The target is a predicted transcriptional regulator from Paenibacillus.

Target sequence: MGMTVIKTMGELIQDTRRALDITLTQLSEMSGIPKGTISKIEKGDVKRPEFETIRPLAMVLKIPLETLIDYYIETGLLINQQNTI

Starting antibody Fv, numbered sequentially along each chain: VH: QVQLQQSGPRLVRPSQTLSLTCAISGDSVSNSTVTWSWIRQSPSRGLEWLGRTFIIGFVRNDYAVSVKSRITVNPDTSRNQFTLQLNSVTPEDTALYYCARASPPDPDSGRYVFDYWGQGTLVTVSS VL: QSALTQPASVSGSPGQSITISCTGTSSDILSSDKVNWYQQHPDKAPKVLLYEVSKRPSGVSSRFSGSKSGNTASLTISGLQAEDQADYHCSSPLDISTYVFGGGTKLTVL

Predicted complex (target, then binder):
């Protein structure tokens, strides 16, 4: 019996990027997000990453939108300026 | 030590669904450092990667363009296995089907080396 | 058709060197250095021979070497031996989500 490991947003981004065998530089080029920002997000140094920063990363990494939204809802990271599902 | 054991029917009629199972020992289908693929081989097309599944906080599936409208690959964590379903088969789907694990060859590498393979299942699609 | 083209067959005599090519059908398929080679003996699953163009896993003979120039990768087998008679497949990522294999090359040792 295995326990489900709860990932942080940064861990989800990093694990998905590594599973696709792309570098921070490649993800930066494809997403338009600065490499240093991606690195900080992956390490957990950004405690409340902006949705508009995460969305381009998730689009390149093909992380399902519902997974992303569920993460923000469960963590309370969504802001009033965006409709939630 | 890692072993992949395949099972499933070897004869499938046209228009039906081809279903295969790959049981894993010595590793877990939920191992987030590897991916799990189906690959088939025929004399006319050689090796053909069909798709994969892996679990990294969500279930991720990727499929070859040539089959993406007909294929589903699913993990089963409770039985430590993963499955292939290929719908609407034709005789052109007759092939030797393999399951395989893809792992990083070095600690800093991605998961793109197919290091363990199942024994192969020859599936014939015929009336 | 595969996005990677290999010759259908090559042959050589014991002791010779032979080279098997793998060419992308578009100019950017092999732009990354993630070309792998697999050896497949009859009735067996493929086994990784080289990864990332030229890297050898532990246990693979130094007689196997790899290179890439432009859109063509090459596997070279030096000191050809009878047990090298097998099928050889190249592979590459097609994009960030998918993979492709070459059509395969049958090596005959004369």

All structures and effects on binding here come from a structure prediction model, so they are plausible estimates and not measurements.

## Heavy R111->W

Heavy R111, in CDR-H3, rests against target A19. With tryptophan there, predicted binding is about the same, and the starting design remains the baseline. W111 lies against target D15, R18 and A19, and CDR-H3 gains backbone hydrogen bonds to R18, while light S97 loses its bond to target K62. The broader contact brings no clear net benefit.

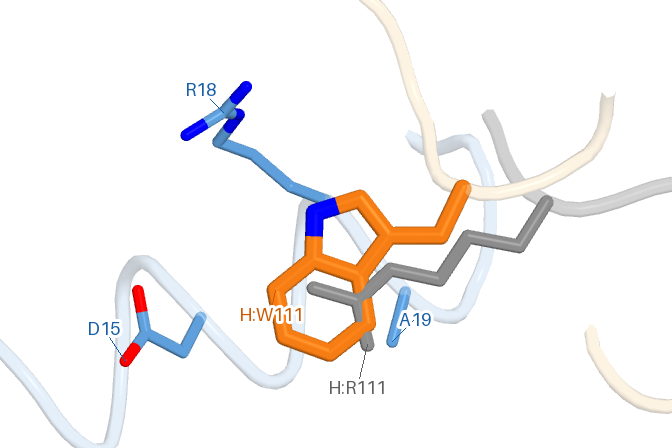
Heavy R111->W, with the old side chain in gray, the new one in orange and target D15, R18 and A19 in blue. The close-ups each come from a single predicted structure, whose polar contacts are dashed; some don't hold up in repeat predictions, and the text doesn't count them.

## Heavy G57->E

Heavy G57, in CDR-H2, only grazes target K7. The glutamate variant is predicted to bind more weakly, and the model cannot place it reliably. Although an acid might seem a good partner for lysine, the loop may need the small size or backbone freedom of glycine.

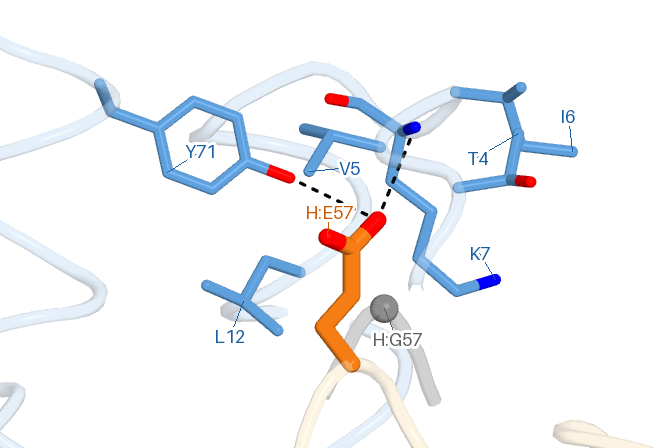
Heavy G57->E, with target T4, V5, I6, K7, L12 and Y71.

## Heavy R111->Y

Tyrosine replaces the heavy-chain arginine that touches target A19. By the model, this variant is less likely to bind. Its position on the target is uncertain, so contacts do not explain why tyrosine fares worse than the larger tryptophan.

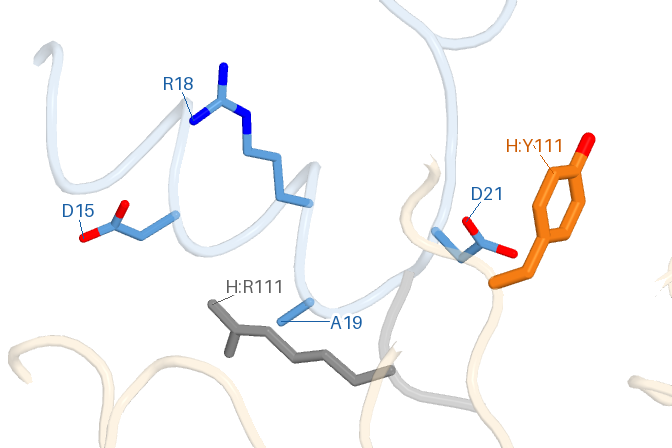
Heavy R111->Y laid onto the baseline pose, with target D15, R18, A19 and D21.

## Heavy F54->L and heavy R111->E

Heavy F54 in CDR-H2 and heavy R111 in CDR-H3 both lean on target A19. Replacing them together is computed to be strongly unfavorable, and no dependable complex emerges. Leucine may cover the alanine less well, and glutamate may be repelled by target D15 or D21, but this variant cannot separate the two effects.

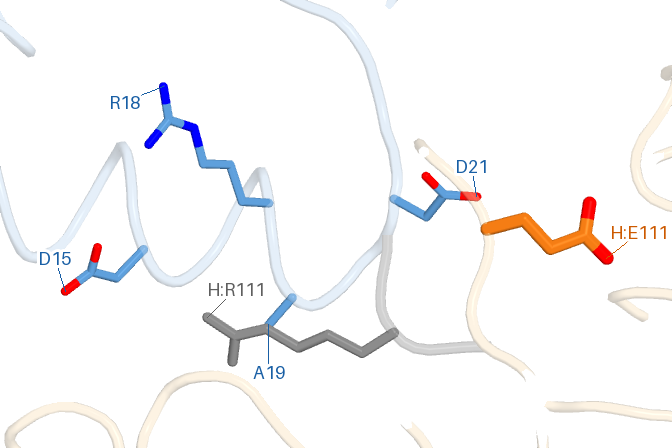
Heavy R111->E laid onto the baseline pose, with target D15, R18, A19 and D21.

## Heavy Y112->W and light S97->R

Heavy Y112 in CDR-H3 lies against target D21, and light S97 in CDR-L3 hydrogen-bonds to target K62. The double variant is predicted to bind far more weakly, with no settled binding geometry. Tryptophan could crowd D21, and arginine could bring a like charge close to K62. Either or both may be responsible.

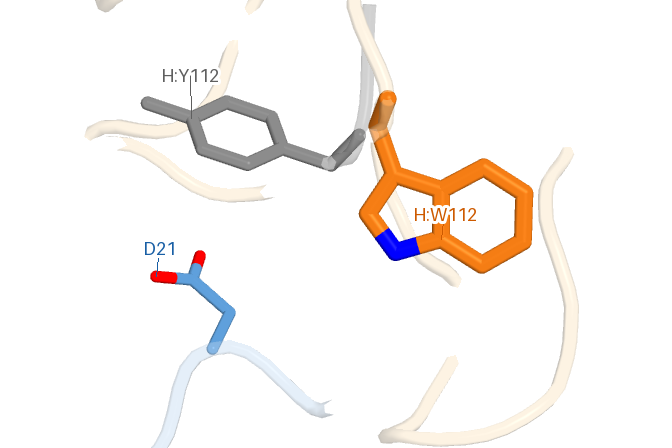
Heavy Y112->W, with target D21.

## Light K34->Y

Light K34, in CDR-L1, sits against target D21, forming a salt bridge with its side chain and a hydrogen bond to its backbone. Tyrosine here makes binding less likely, by the model. The new contacts are uncertain, but losing the positive charge beside the aspartate is a plausible cause.

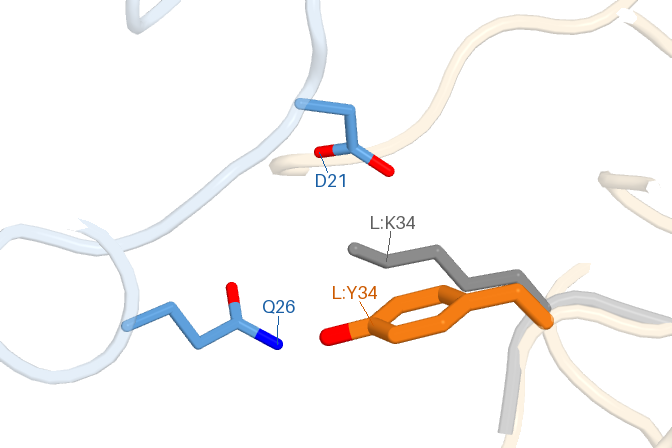
Light K34->Y laid onto the baseline pose, with target D21 and Q26.

## Light K34->L

Leucine takes the place of the same light-chain lysine that pairs with target D21. The replacement is computed to be unfavorable and yields no reliable pose. A leucine side chain offers neither charge nor a hydrogen bond, which suggests that nonpolar contact alone does not satisfy this acidic site.

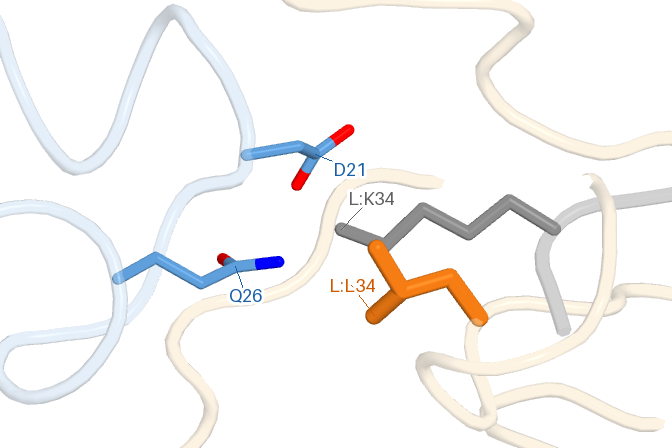
Light K34->L, with target D21 and Q26.

## Heavy F58->S

The ring of heavy F58, in CDR-H2, nestles among target L12, I63, P64 and T67. With serine, the design is far less likely to bind, by the model, and has no well-defined placement. A small polar side chain probably leaves this largely hydrophobic patch uncovered, removing an anchor of the interface.

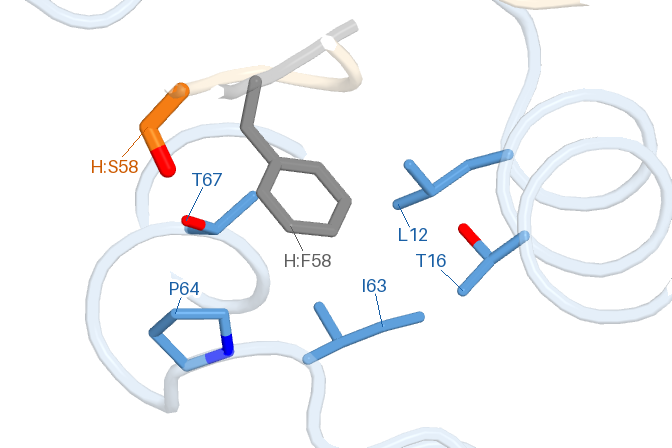
Heavy F58->S, with target L12, T16, I63, P64 and T67.

## Light K34->R

Arginine replaces light K34, the salt-bridge partner of target D21. Predicted binding is essentially unchanged, and the baseline keeps lysine. R34 still touches D21 and bonds to its backbone, though the salt bridge is absent, as are the contacts of heavy I56 with target T16 and heavy Y112 with D21. Set beside tyrosine and leucine, this suggests a preference for a long, positively charged hydrogen-bond donor.

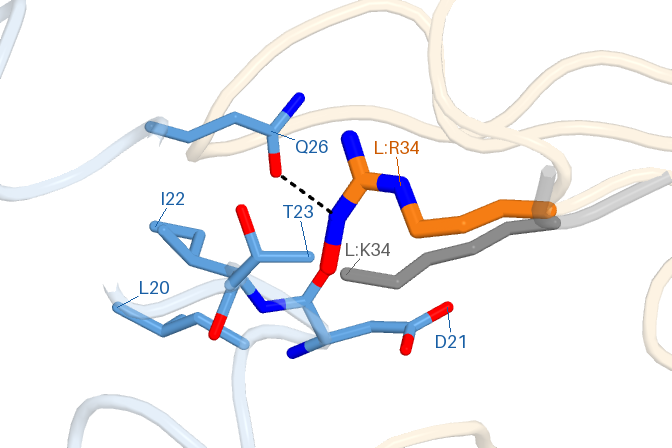
Light K34->R, with the baseline binder laid onto the new pose beside target L20, D21, I22, T23 and Q26.

## Heavy G110->P

Heavy G110, in CDR-H3, hydrogen-bonds through its backbone to target D21. The proline variant is predicted to bind more weakly, and its pose is unresolved. Proline restricts the backbone and lacks an amide hydrogen, either of which could disturb how the loop meets D21.

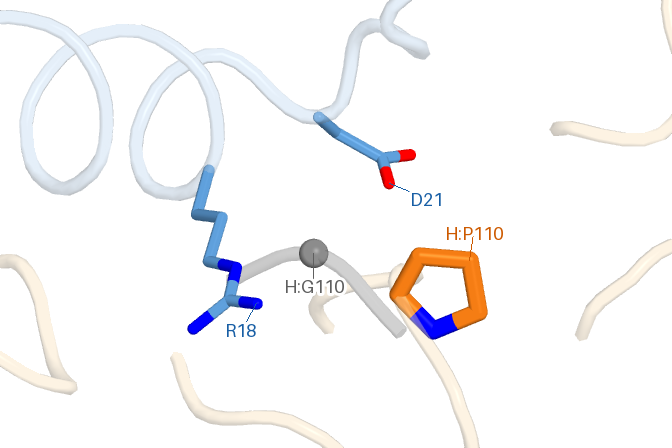
Heavy G110->P laid onto the baseline pose, with target R18 and D21.

## Heavy G110->I

Isoleucine replaces the same heavy-chain glycine, whose backbone bonds to target D21. This is computed to be strongly unfavorable. Without a trustworthy structure the reason is tentative, but a branched, hydrophobic side chain may suit neither the shape of the loop nor its polar surroundings.

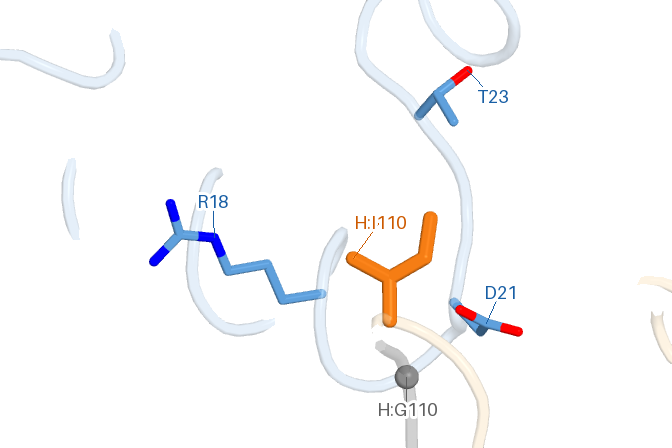
Heavy G110->I laid onto the baseline pose, with target R18, D21 and T23.

## Light S97->Q

Light S97 makes a hydrogen bond to target K62. With glutamine, the design is about as likely to bind, by the model, so serine stays. Q97 rests against K62 without that bond, and light K34 loses its bond to the backbone of target D21. The position appears to tolerate a longer neutral, polar residue.

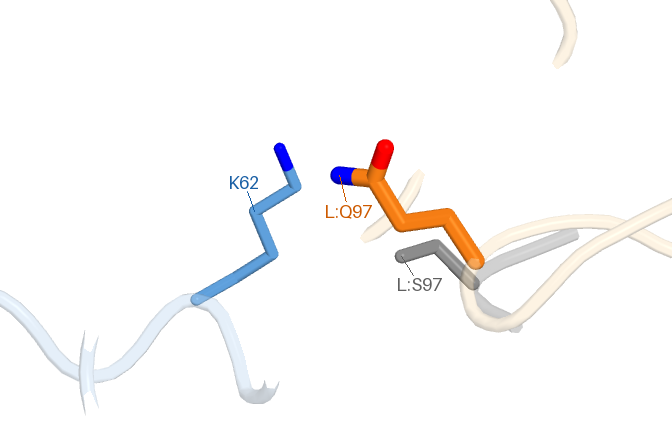
Light S97->Q, with target K62.

## Heavy I56->V

Heavy I56, in CDR-H2, contacts D15 and T16 on a target helix. The valine variant is predicted to bind more tightly and becomes the baseline. V56 keeps both contacts, while heavy F54 now reaches target L20 and the backbone of heavy R111 bonds to target D21. Trimming one carbon may let the neighboring residues settle closer to the target.

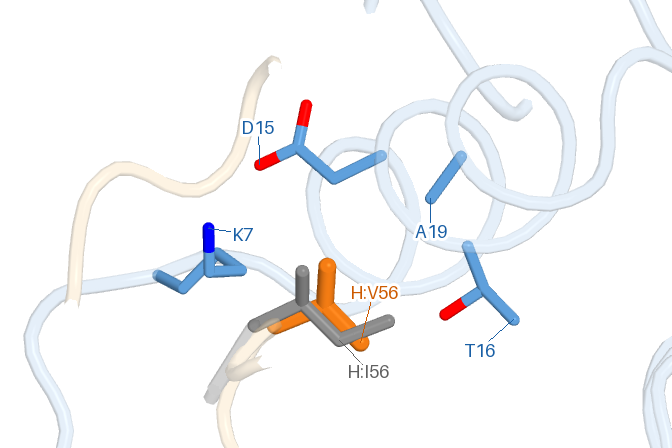
Heavy I56->V, with target K7, D15, T16 and A19.

## Light I96->Q

In this baseline, light I96 in CDR-L3 touches target I22 and M30. Glutamine is computed to be unfavorable. It stays against I22 but loses M30, probably because a polar amide is a poor match for these hydrophobic side chains.

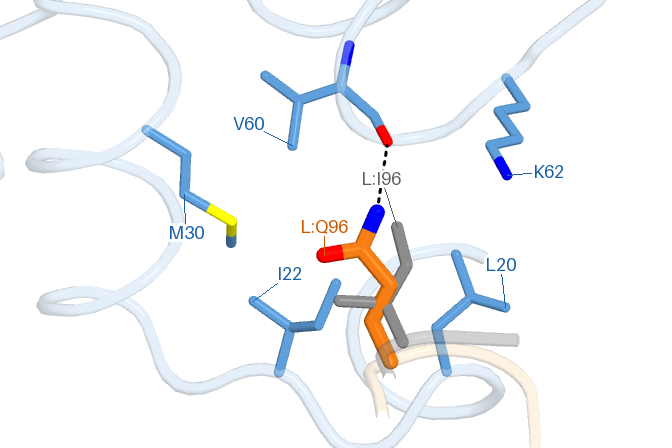
Light I96->Q, with target L20, I22, M30, V60 and K62.

## Heavy R60->F

Heavy R60, in CDR-H2, lies along target L20 and K62, close to the like charge of that lysine, and hydrogen-bonds to the backbone of target L61. Weaker binding is predicted with phenylalanine. The ring still touches L20 and K62 but cannot make the hydrogen bond, which may matter more than relieving the repulsion. Other shifts complicate that reading: heavy V56 loses target T16, heavy S32 bonds to target K7, and heavy R111 trades its backbone bond to target D21 for a salt bridge.

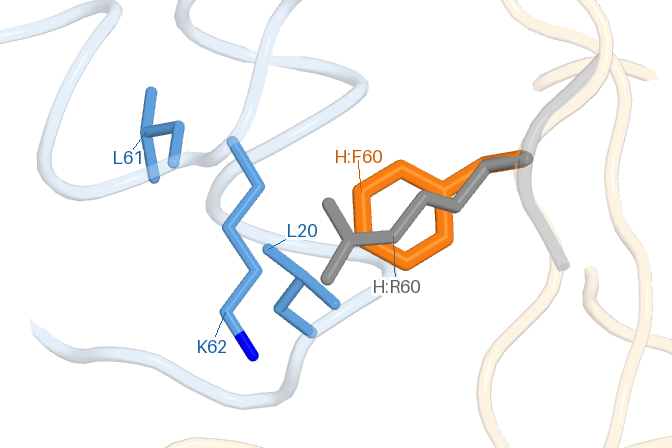
Heavy R60->F, with target L20, L61 and K62.

## Heavy F54->L

Heavy F54, now covering target A19 and L20, is replaced on its own. By the model, the variant is less likely to bind. Leucine only brushes A19 and misses L20, and heavy R111 loses its backbone bond to target D21. Hydrophobic character seems insufficient here without the reach of the ring.

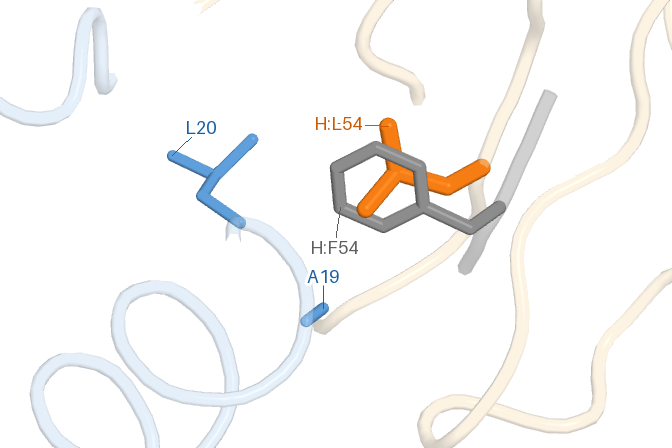
Heavy F54->L, with target A19 and L20.

## Heavy Y112->N

Heavy Y112 sits against target A19 and D21 in the baseline and hydrogen-bonds to the A19 backbone. Asparagine is computed to be favorable and is carried forward with heavy V56. N112 keeps only the D21 contact, and heavy R111 loses its backbone bond to D21, so the contacts do not explain the gain. A compact polar residue may simply fit more easily beside the aspartate.

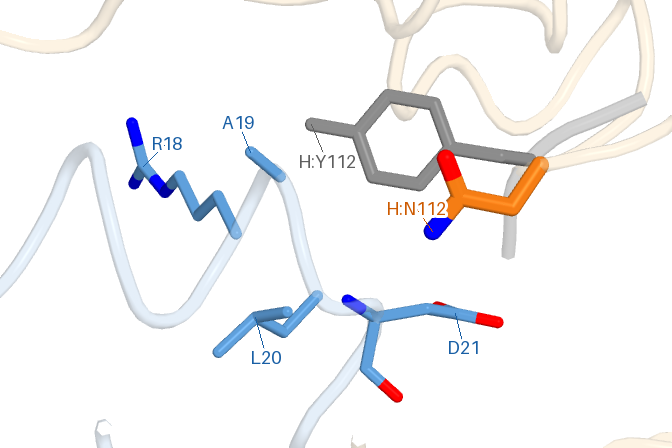
Heavy Y112->N, with target R18, A19, L20 and D21.

## Heavy T33->K and heavy G110->E

Neither heavy T33, in CDR-H1, nor heavy G110 touches the target consistently in the current baseline. With both replaced, the design is predicted to bind more tightly and becomes the baseline. Heavy K33 forms a salt bridge with target D15, and heavy E110 forms one with target R17. Heavy S32 gains hydrogen bonds to target K7 and D15, and the backbone of heavy S109 bonds to target R18. Meanwhile, light K34 loses its salt bridge to target D21, and heavy R60 and light I96 lose contact with target K62 and M30, respectively.

Complementary charges probably account for the gain, though neither replacement can be credited alone. Glycine is evidently not required at heavy 110 in this setting, perhaps because glutamate is more flexible and polar than proline or isoleucine.

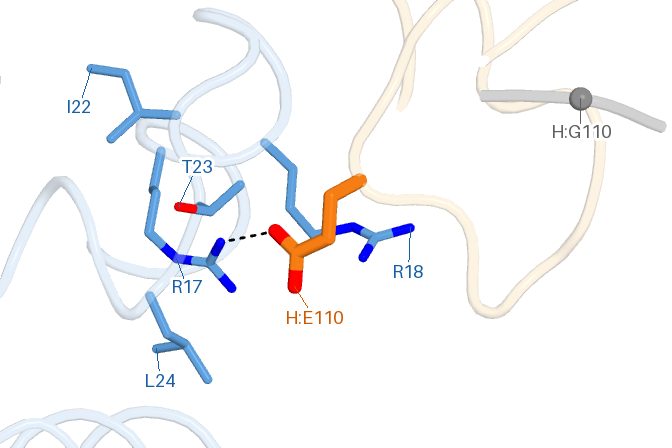
Heavy G110->E, with the previous binder laid onto the new pose beside target R17, R18, I22, T23 and L24.

## The resulting design

The best design carries heavy T33->K, I56->V, G110->E and Y112->N, with the light chain unchanged. It is predicted to bind far more tightly than the start, and its interface is modelled with confidence.

Sequence: VH: QVQLQQSGPRLVRPSQTLSLTCAISGDSVSNSKVTWSWIRQSPSRGLEWLGRTFIVGFVRNDYAVSVKSRITVNPDTSRNQFTLQLNSVTPEDTALYYCARASPPDPDSERNVFDYWGQGTLVTVSS VL: QSALTQPASVSGSPGQSITISCTGTSSDILSSDKVNWYQQHPDKAPKVLLYEVSKRPSGVSSRFSGSKSGNTASLTISGLQAEDQADYHCSSPLDISTYVFGGGTKLTVL

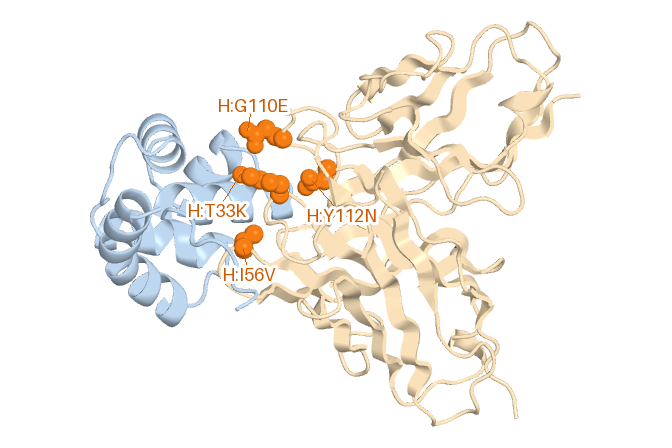
The whole final complex, with the target in pale blue, the binder in pale orange and the side chains that differ from the start as orange spheres.

## What the predictions favor

The predictions favor a hydrophobic center built on CDR-H2. Aromatic heavy F58 covers target L12, I63, P64 and T67, aromatic heavy F54 covers target A19 and L20, and valine suits heavy 56 better than the larger isoleucine. Light I96 extends the nonpolar contact, meeting target L20, I22, V60 and L61 in the final complex, while heavy R60 supplies a hydrogen bond to the L61 backbone.

Around this center, they favor polar residues matched to the target's charges: heavy K33 and E110, tested only together, opposite target D15 and R17, and a compact heavy N112, which in the final complex hydrogen-bonds to target D21 and the R18 backbone. Serine or glutamine serves at light 97, beside target K62. Lysine or arginine is preferred at light 34 in the starting design, although the final one lacks that salt bridge.

The model argues against shrinking either phenylalanine, making light 96 polar, or putting uncharged, bulky residues at light 34 or heavy 60. It also disfavors glutamate at heavy 57, tyrosine at heavy 111, and proline or isoleucine at heavy 110. The best predicted binding comes from keeping the hydrophobic anchors and pairing charges around them.